A nanobody against a Prevotellaceae DUF3791 protein

The target is a DUF3791 domain-containing protein from Prevotellaceae, of which the sequence here may be a single domain. Its site is largely helical, takes in a short loop, and mixes nonpolar side chains with charged ones, mostly acidic.

Target sequence: MDLTHNIIEYVNCCVGAFANRFKLTLAQSYAYLRRFKGIDFLIDCYAAEHTLSIEDVVEDIMLLCQKNGGRVGC

Starting nanobody sequence: QLQLVESGGGLVQAGGSMRLSCAASGFSDDDRVGWHRQAPGKQRELVAKIRGDSTYYDDSVKGRFTISRDNTKNTVYLQMNSLKVEDTAVYYCAAIVLRPGDSRAYWGQGTQVTVSS

A model of the two together, with the target as the first chain:
Amino acid sequence: MDLTHNIIEYVNCCVGAFANRFKLTLAQSYAYLRRFKGIDFLIDCYAAEHTLSIEDVVEDIMLLCQKNGGRVGC
Amino acid sequence: QLQLVESGGGLVQAGGSMRLSCAASGFSDDDRVGWHRQAPGKQRELVAKIRGDSTYYDDSVKGRFTISRDNTKNTVYLQMNSLKVEDTAVYYCAAIVLRPGDSRAYWGQGTQVTVSS
Repeated sequence: MDLTHNIIEYVNCCVGAFANRFKLTLAQSYAYLRRFKGIDFLIDCYAAEHTLSIEDVVEDIMLLCQKNGGRVGC
Repeated sequence: QLQLVESGGGLVQAGGSMRLSCAASGFSDDDRVGWHRQAPGKQRELVAKIRGDSTYYDDSVKGRFTISRDNTKNTVYLQMNSLKVEDTAVYYCAAIVLRPGDSRAYWGQGTQVTVSS
């Protein structure tokens, strides 16, 4: 399984986990994470992030998005 | 740009102790710093990580390894006690740096730890 396929599956998993944690639809979660650079972060930092628990990753993208102006998790 | 420099590796006898250091130009409380290791022929695995005062350890090292940080020196330490031959690996420091518009992961080049029986 190539790296690009693994990253895509990972991003989809993280978008779902973020949606569940913050009671968003999948569409809302994706749009929010895309707007506030959460998707970019997951792609760019895949090597480090995919070794963490999903709860840690959700916390990281919550904090990152907040630093970029997002309000989810405040 | 953050530069990570690992130090402290080397050869040690089983049962011995060793401390690894990961020095950076700067860390903030939101940055996650971790130690990973890779033994020959194995995948890289998380050993320990720290953010602020929160720590985590892999079950294989719990009770033997301690991760800590010294904010005045911008350095994260991994104290390794009761070392086993199975702990032999290249140890990598990794930092996940959360900055507005520029969040990144940084990796050190690794330091070899060899535990002899």

Residues are numbered sequentially along each chain, without an antibody numbering scheme. All structures and outcomes are computed predictions about the interface, not measurements. Each mutant is made from the template, the best design so far, and every mutation is in the binder.

Ile96Val shortens a CDR3 residue that rests against target Phe41, Ala48 and Glu49. Predicted binding stays about level. Valine keeps only Phe41, while binder Arg32 trades its salt bridge to target Asp56 for one to Glu49, which may compensate. The template keeps isoleucine.

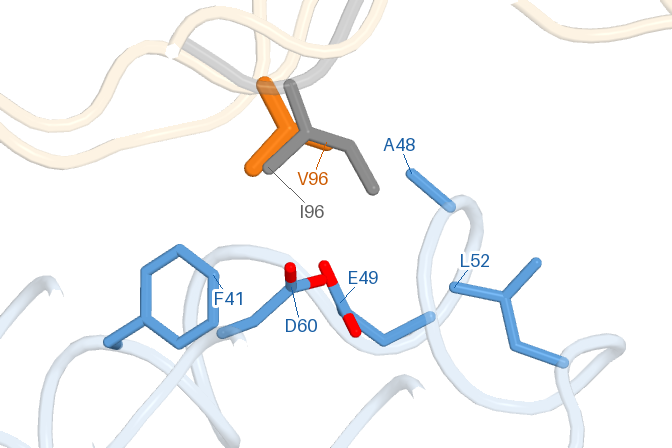
Ile96Val beside target Phe41, Ala48 and Glu49, with the old side chain gray, the new one orange and target residues blue. Only one of the repeated predictions is pictured each time, with dashes for its possible hydrogen bonds; the discussion ignores those that don't recur across predictions.

Ala105Asp places a carboxylate in CDR3 where alanine touches target Cys45. The prediction is a gain in binding. Aspartate retains Cys45, reaches target Ala48 and hydrogen-bonds to its backbone. That bond, which a methyl group cannot make, probably explains the gain. This mutant becomes the template.

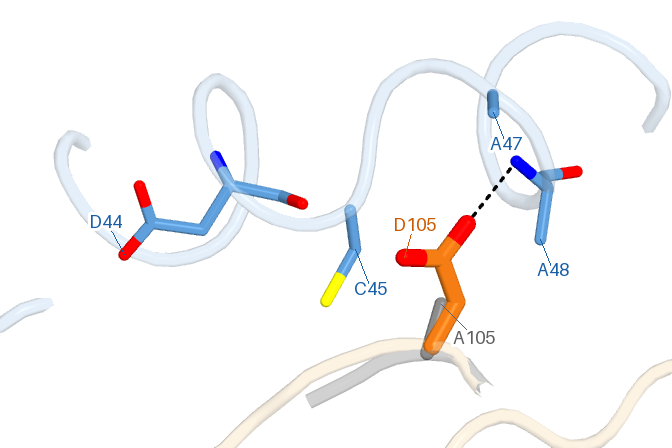
Ala105Asp with target Asp44, Cys45, Ala47 and Ala48.

Gly101Ser+Asp105Met replaces that aspartate along with a CDR3 glycine whose backbone hydrogen-bonds to target Asn68. Relative to the template, the modelled interaction is weaker. Both hydrogen bonds vanish, and methionine touches only target Ala48. In the binder framework, His36 leaves target Thr51, and Trp107 leaves target Ala47 and Ala48. The binder seems to shift, though neither mutation can be blamed alone.

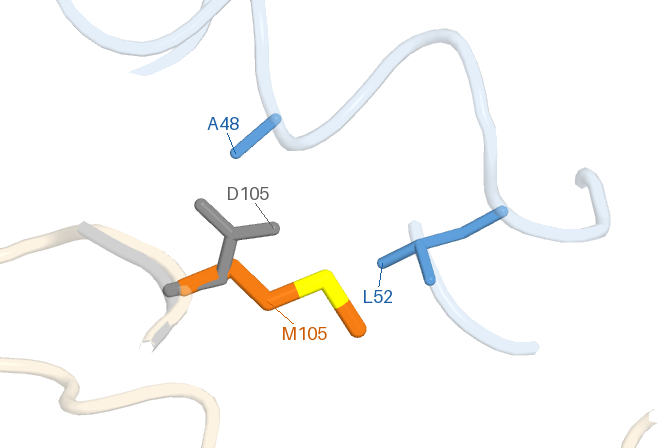
Asp105Met near target Ala48 and Leu52, with the old binder laid onto the new pose.

Ser103Asp adds charge to a CDR3 position lying against target Phe41 and Leu64. With it in the template, predicted binding is weakened. Aspartate keeps Leu64 but loses Phe41, plausibly because a carboxylate is costly to strip of water beside nonpolar groups.

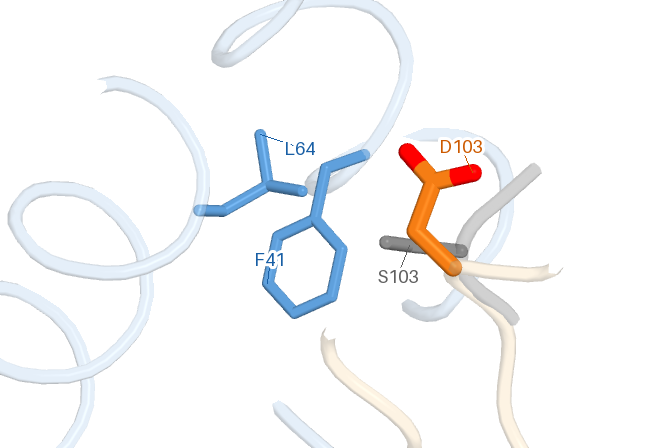
Ser103Asp beside target Phe41 and Leu64.

Lys49Val+Asp105Phe alters a CDR2 lysine that touches target Leu52 and pairs with Asp56, together with the aspartate bonded to target Ala48. Computed binding falls sharply, and no reliable pose emerges. Neither replacement can supply the original polar interaction, so either could be responsible.

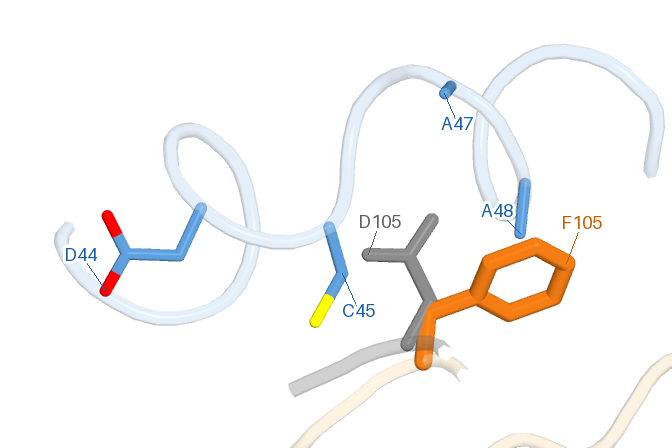
Asp105Phe with target Asp44, Cys45, Ala47 and Ala48.

Arg104Gly removes a CDR3 side chain that only grazes target Cys45. The predicted result is a large gain. Glycine brushes target Phe41 and Cys45, and binder Ser103 eases away from Phe41. These contacts do not explain the gain, although less bulk or a freer backbone may help the loop settle. Gly104 joins Asp105 in the template.

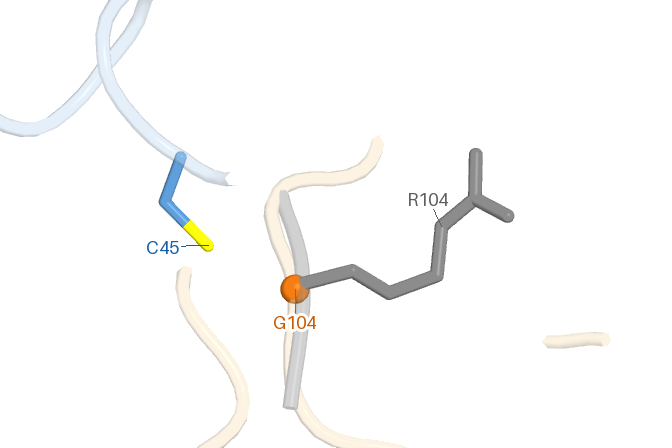
Arg104Gly next to target Cys45.

Arg32Tyr+Ile96Val combines the earlier shortening beside target Phe41, Ala48 and Glu49 with a CDR1 mutation. Binder Arg32 lies against target Leu52 and forms salt bridges with Asp56, Glu59 and Asp60. The pair makes the predicted interaction far weaker, and the binder cannot be placed with confidence. Since valine was tolerated in the starting design, suspicion falls on the loss of arginine.

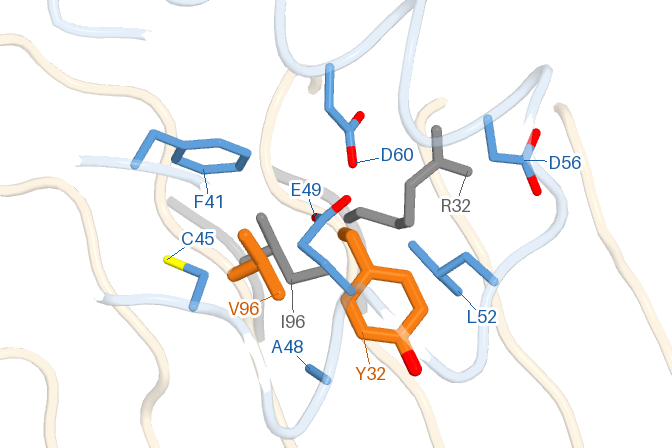
Arg32Tyr+Ile96Val among target Phe41, Ala48, Glu49, Leu52, Asp56 and Asp60.

Arg32Lys changes the group facing those same acids while keeping its positive charge. When it is introduced, modelled binding is greatly weakened. Lysine still touches target Leu52 but pairs only with Asp60. Charge alone appears insufficient: the broad guanidinium of arginine can span neighbouring carboxylates more readily than an ammonium group.

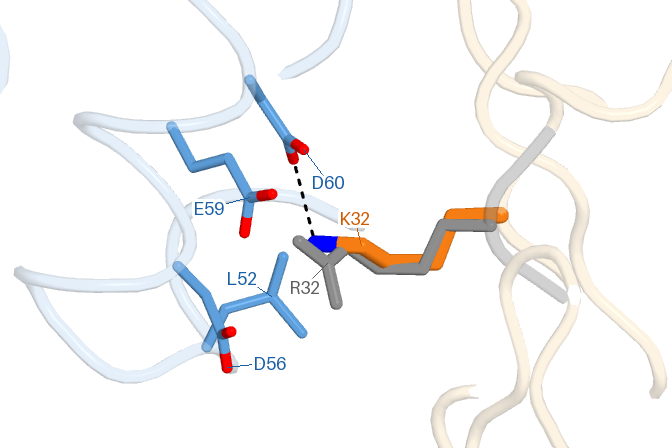
Arg32Lys with target Leu52, Asp56, Glu59 and Asp60.

Ser103Ile puts a branched hydrocarbon where serine now makes only glancing contact with target Phe41 and Leu64. Predicted binding drops steeply. Yet isoleucine packs against both, and binder Lys49 gains packing with target Asp56, so the contacts do not account for the drop. With aspartate also disfavoured, the loop may need a small residue here.

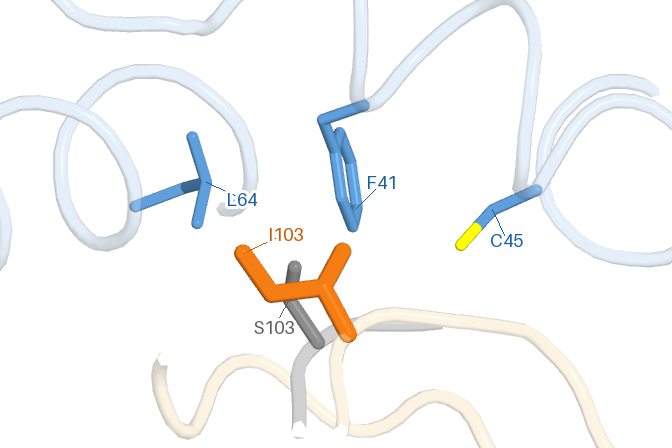
Ser103Ile beside target Phe41, Cys45 and Leu64.

Arg32Tyr, on its own, exchanges the arginine bridging target Asp56, Glu59 and Asp60 for a neutral aromatic residue. The computed outcome is a large loss, with no dependable pose. This mutation thus suffices without Ile96Val, most likely because a phenol cannot replace the salt bridges.

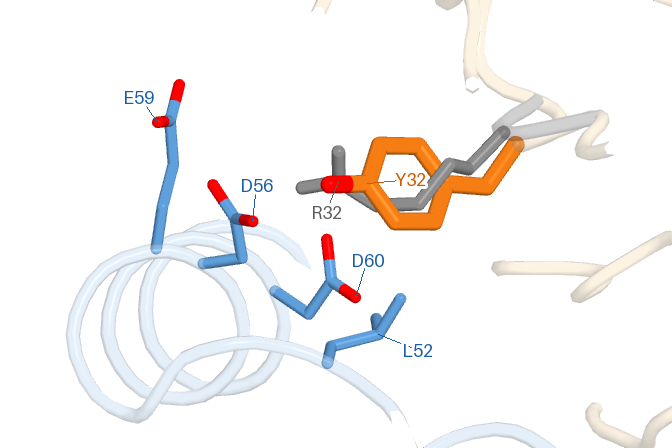
Arg32Tyr with target Leu52, Asp56, Glu59 and Asp60.

Gly104Tyr adds a ring where glycine skims target Phe41 and Cys45. Compared with the template, the interaction is predicted to be far weaker. The binder's placement is uncertain, but crowding or reduced backbone freedom would fit the earlier preference for glycine over arginine.

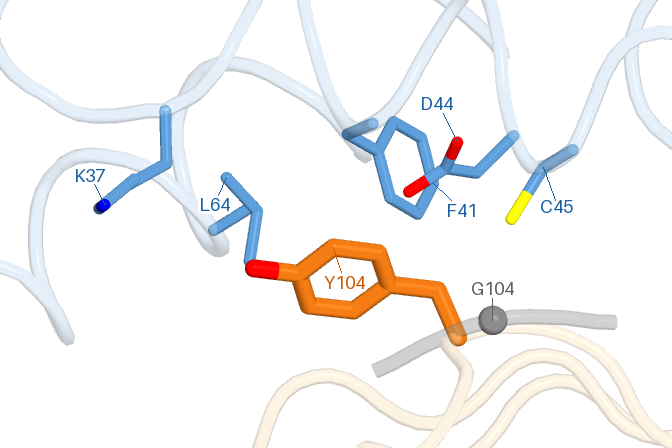
Gly104Tyr among target Lys37, Phe41, Asp44, Cys45 and Leu64.

Gly104Phe puts a ring without the hydroxyl at the same lightly touching position. Expected binding is much weakened. Phenylalanine scarcely reaches target Asp44 and Cys45, although binder Gly101 regains its bond to target Asn68 and binder Ser103 its packing against target Phe41. Arginine, tyrosine and phenylalanine all trail glycine, suggesting that size or loop shape matters more than polarity.

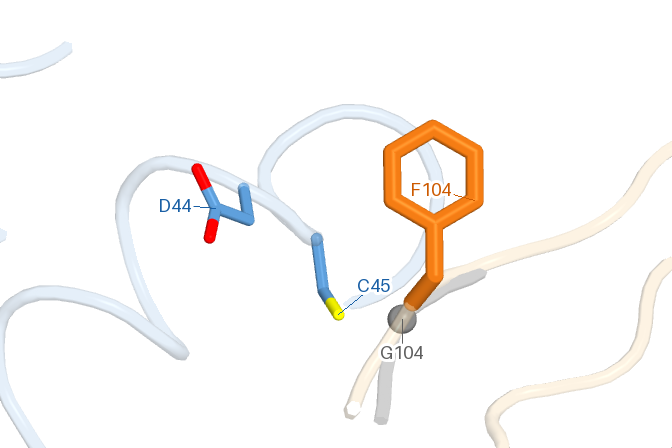
Gly104Phe near target Asp44 and Cys45.

Arg99Tyr changes a CDR3 residue in marginal contact with target Lys67. Binding goes down in the prediction. Tyrosine makes the same faint contact, so the interface offers no clear reason.

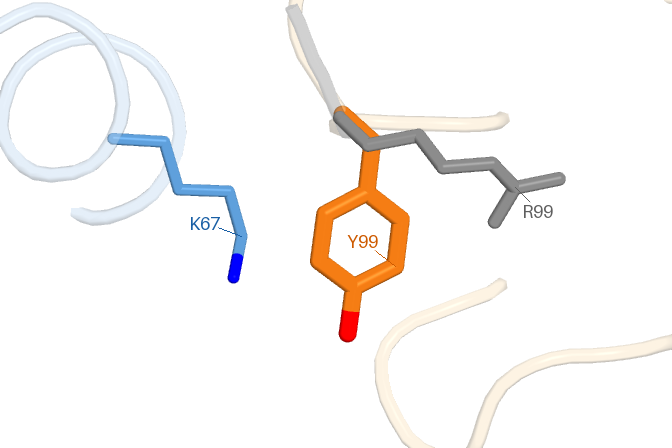
Arg99Tyr near target Lys67.

Asp30Ile+Tyr56Ser replaces a CDR1 aspartate salt-bridged to target Lys67 and a CDR2 tyrosine with no lasting target contact. The prediction is a large gain. Neither new residue steadily touches the target, but binder Leu46 now meets target Thr51, and binder Arg51 packs against target Asp56 and hydrogen-bonds to its backbone. Meanwhile, binder Arg32 loses packing with target Leu52 and Asp56, as does binder Ile96 with target Glu49. The benefit may come from a reseating of the binder and cannot be assigned to either mutation. Both enter the template.

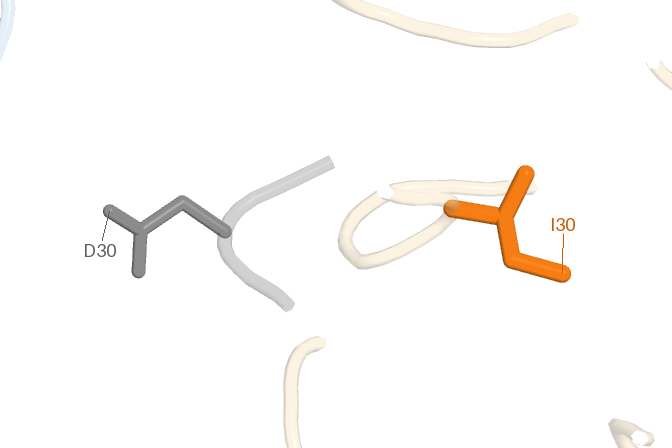
Asp30Ile, with the old binder laid onto the new pose and no target residue close enough to draw.

Arg51Phe+Asp105His replaces the CDR2 arginine that pairs with target Asp56, Glu59 and Asp60, and the aspartate lying against target Cys45 and Ala48. Together they make the modelled interaction far weaker, leaving no trustworthy pose. Lost salt bridges and a lost backbone bond are plausible causes, but their shares cannot be separated.

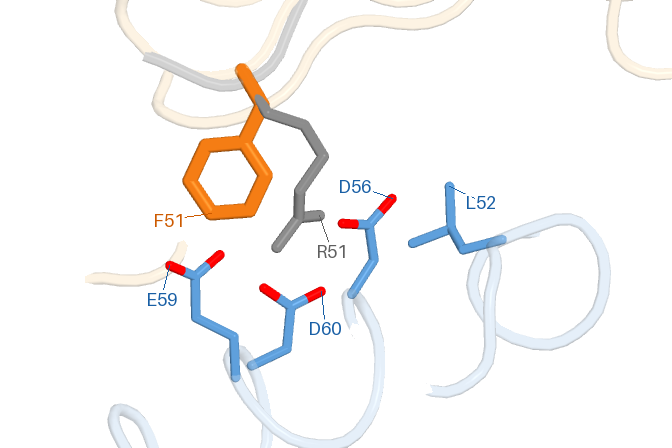
Arg51Phe near target Leu52, Asp56, Glu59 and Asp60, with the mutant laid onto the earlier design's pose.

Leu98Gln introduces an amide where a CDR3 leucine nestles among target Phe41, Asp60, Leu63 and Lys67. With this mutation, predicted binding is severely weakened, and the complex has no well-defined arrangement. Glutamine is similar in size, so its polarity probably suits this largely nonpolar patch poorly.

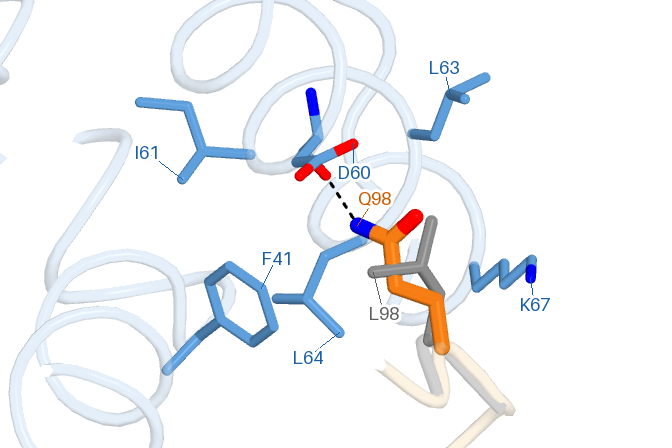
Leu98Gln among target Phe41, Asp60, Leu63, Leu64 and Lys67.

The best design of the series carries Asp30Ile+Tyr56Ser+Arg104Gly+Ala105Asp. It ranks far above the start in predicted binding, and its interface is modelled with confidence.

Final nanobody sequence: QLQLVESGGGLVQAGGSMRLSCAASGFSDIDRVGWHRQAPGKQRELVAKIRGDSTSYDDSVKGRFTISRDNTKNTVYLQMNSLKVEDTAVYYCAAIVLRPGDSGDYWGQGTQVTVSS

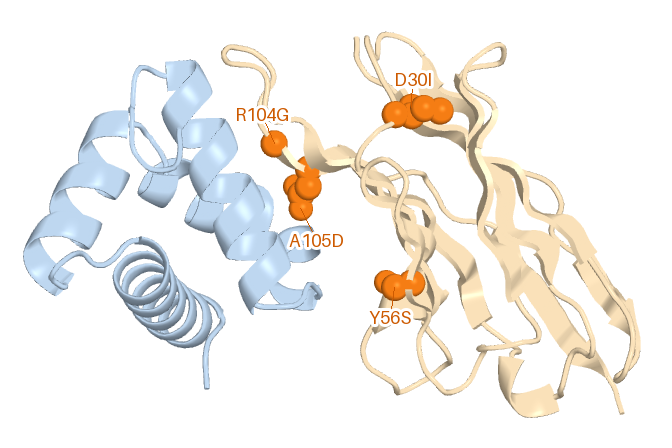
The whole final complex, with the target pale blue, the binder pale orange and the side chains that differ from the start as orange spheres.

The predictions favour a binder that meets the target's acidic cluster of Asp56, Glu59 and Asp60 with positive charge, supplied by binder Arg32, Lys49 and Arg51. The case is clearest at position 32, where even lysine falls short; the other two were changed only in double mutants. Nonpolar binder residues cover the neighbouring surface: Leu98 on target Phe41 and Leu63, and Ile96 on target Phe41 and Ala48, with valine tolerated at 96 in the starting design. Binder Asp105 bonds to the backbone of target Ala48. The binder framework also contributes, with His36 and Leu46 on target Thr51 and Trp107 on target Ala47 and Ala48.

Around these contacts, the models prefer a binder with serine at 103, glycine at 104, arginine at 99, and Ile30 together with Ser56. They disfavour removing the basic side chains, making position 98 polar, and adding bulk or charge at 103 or 104, even where a larger residue appears to touch more of the target.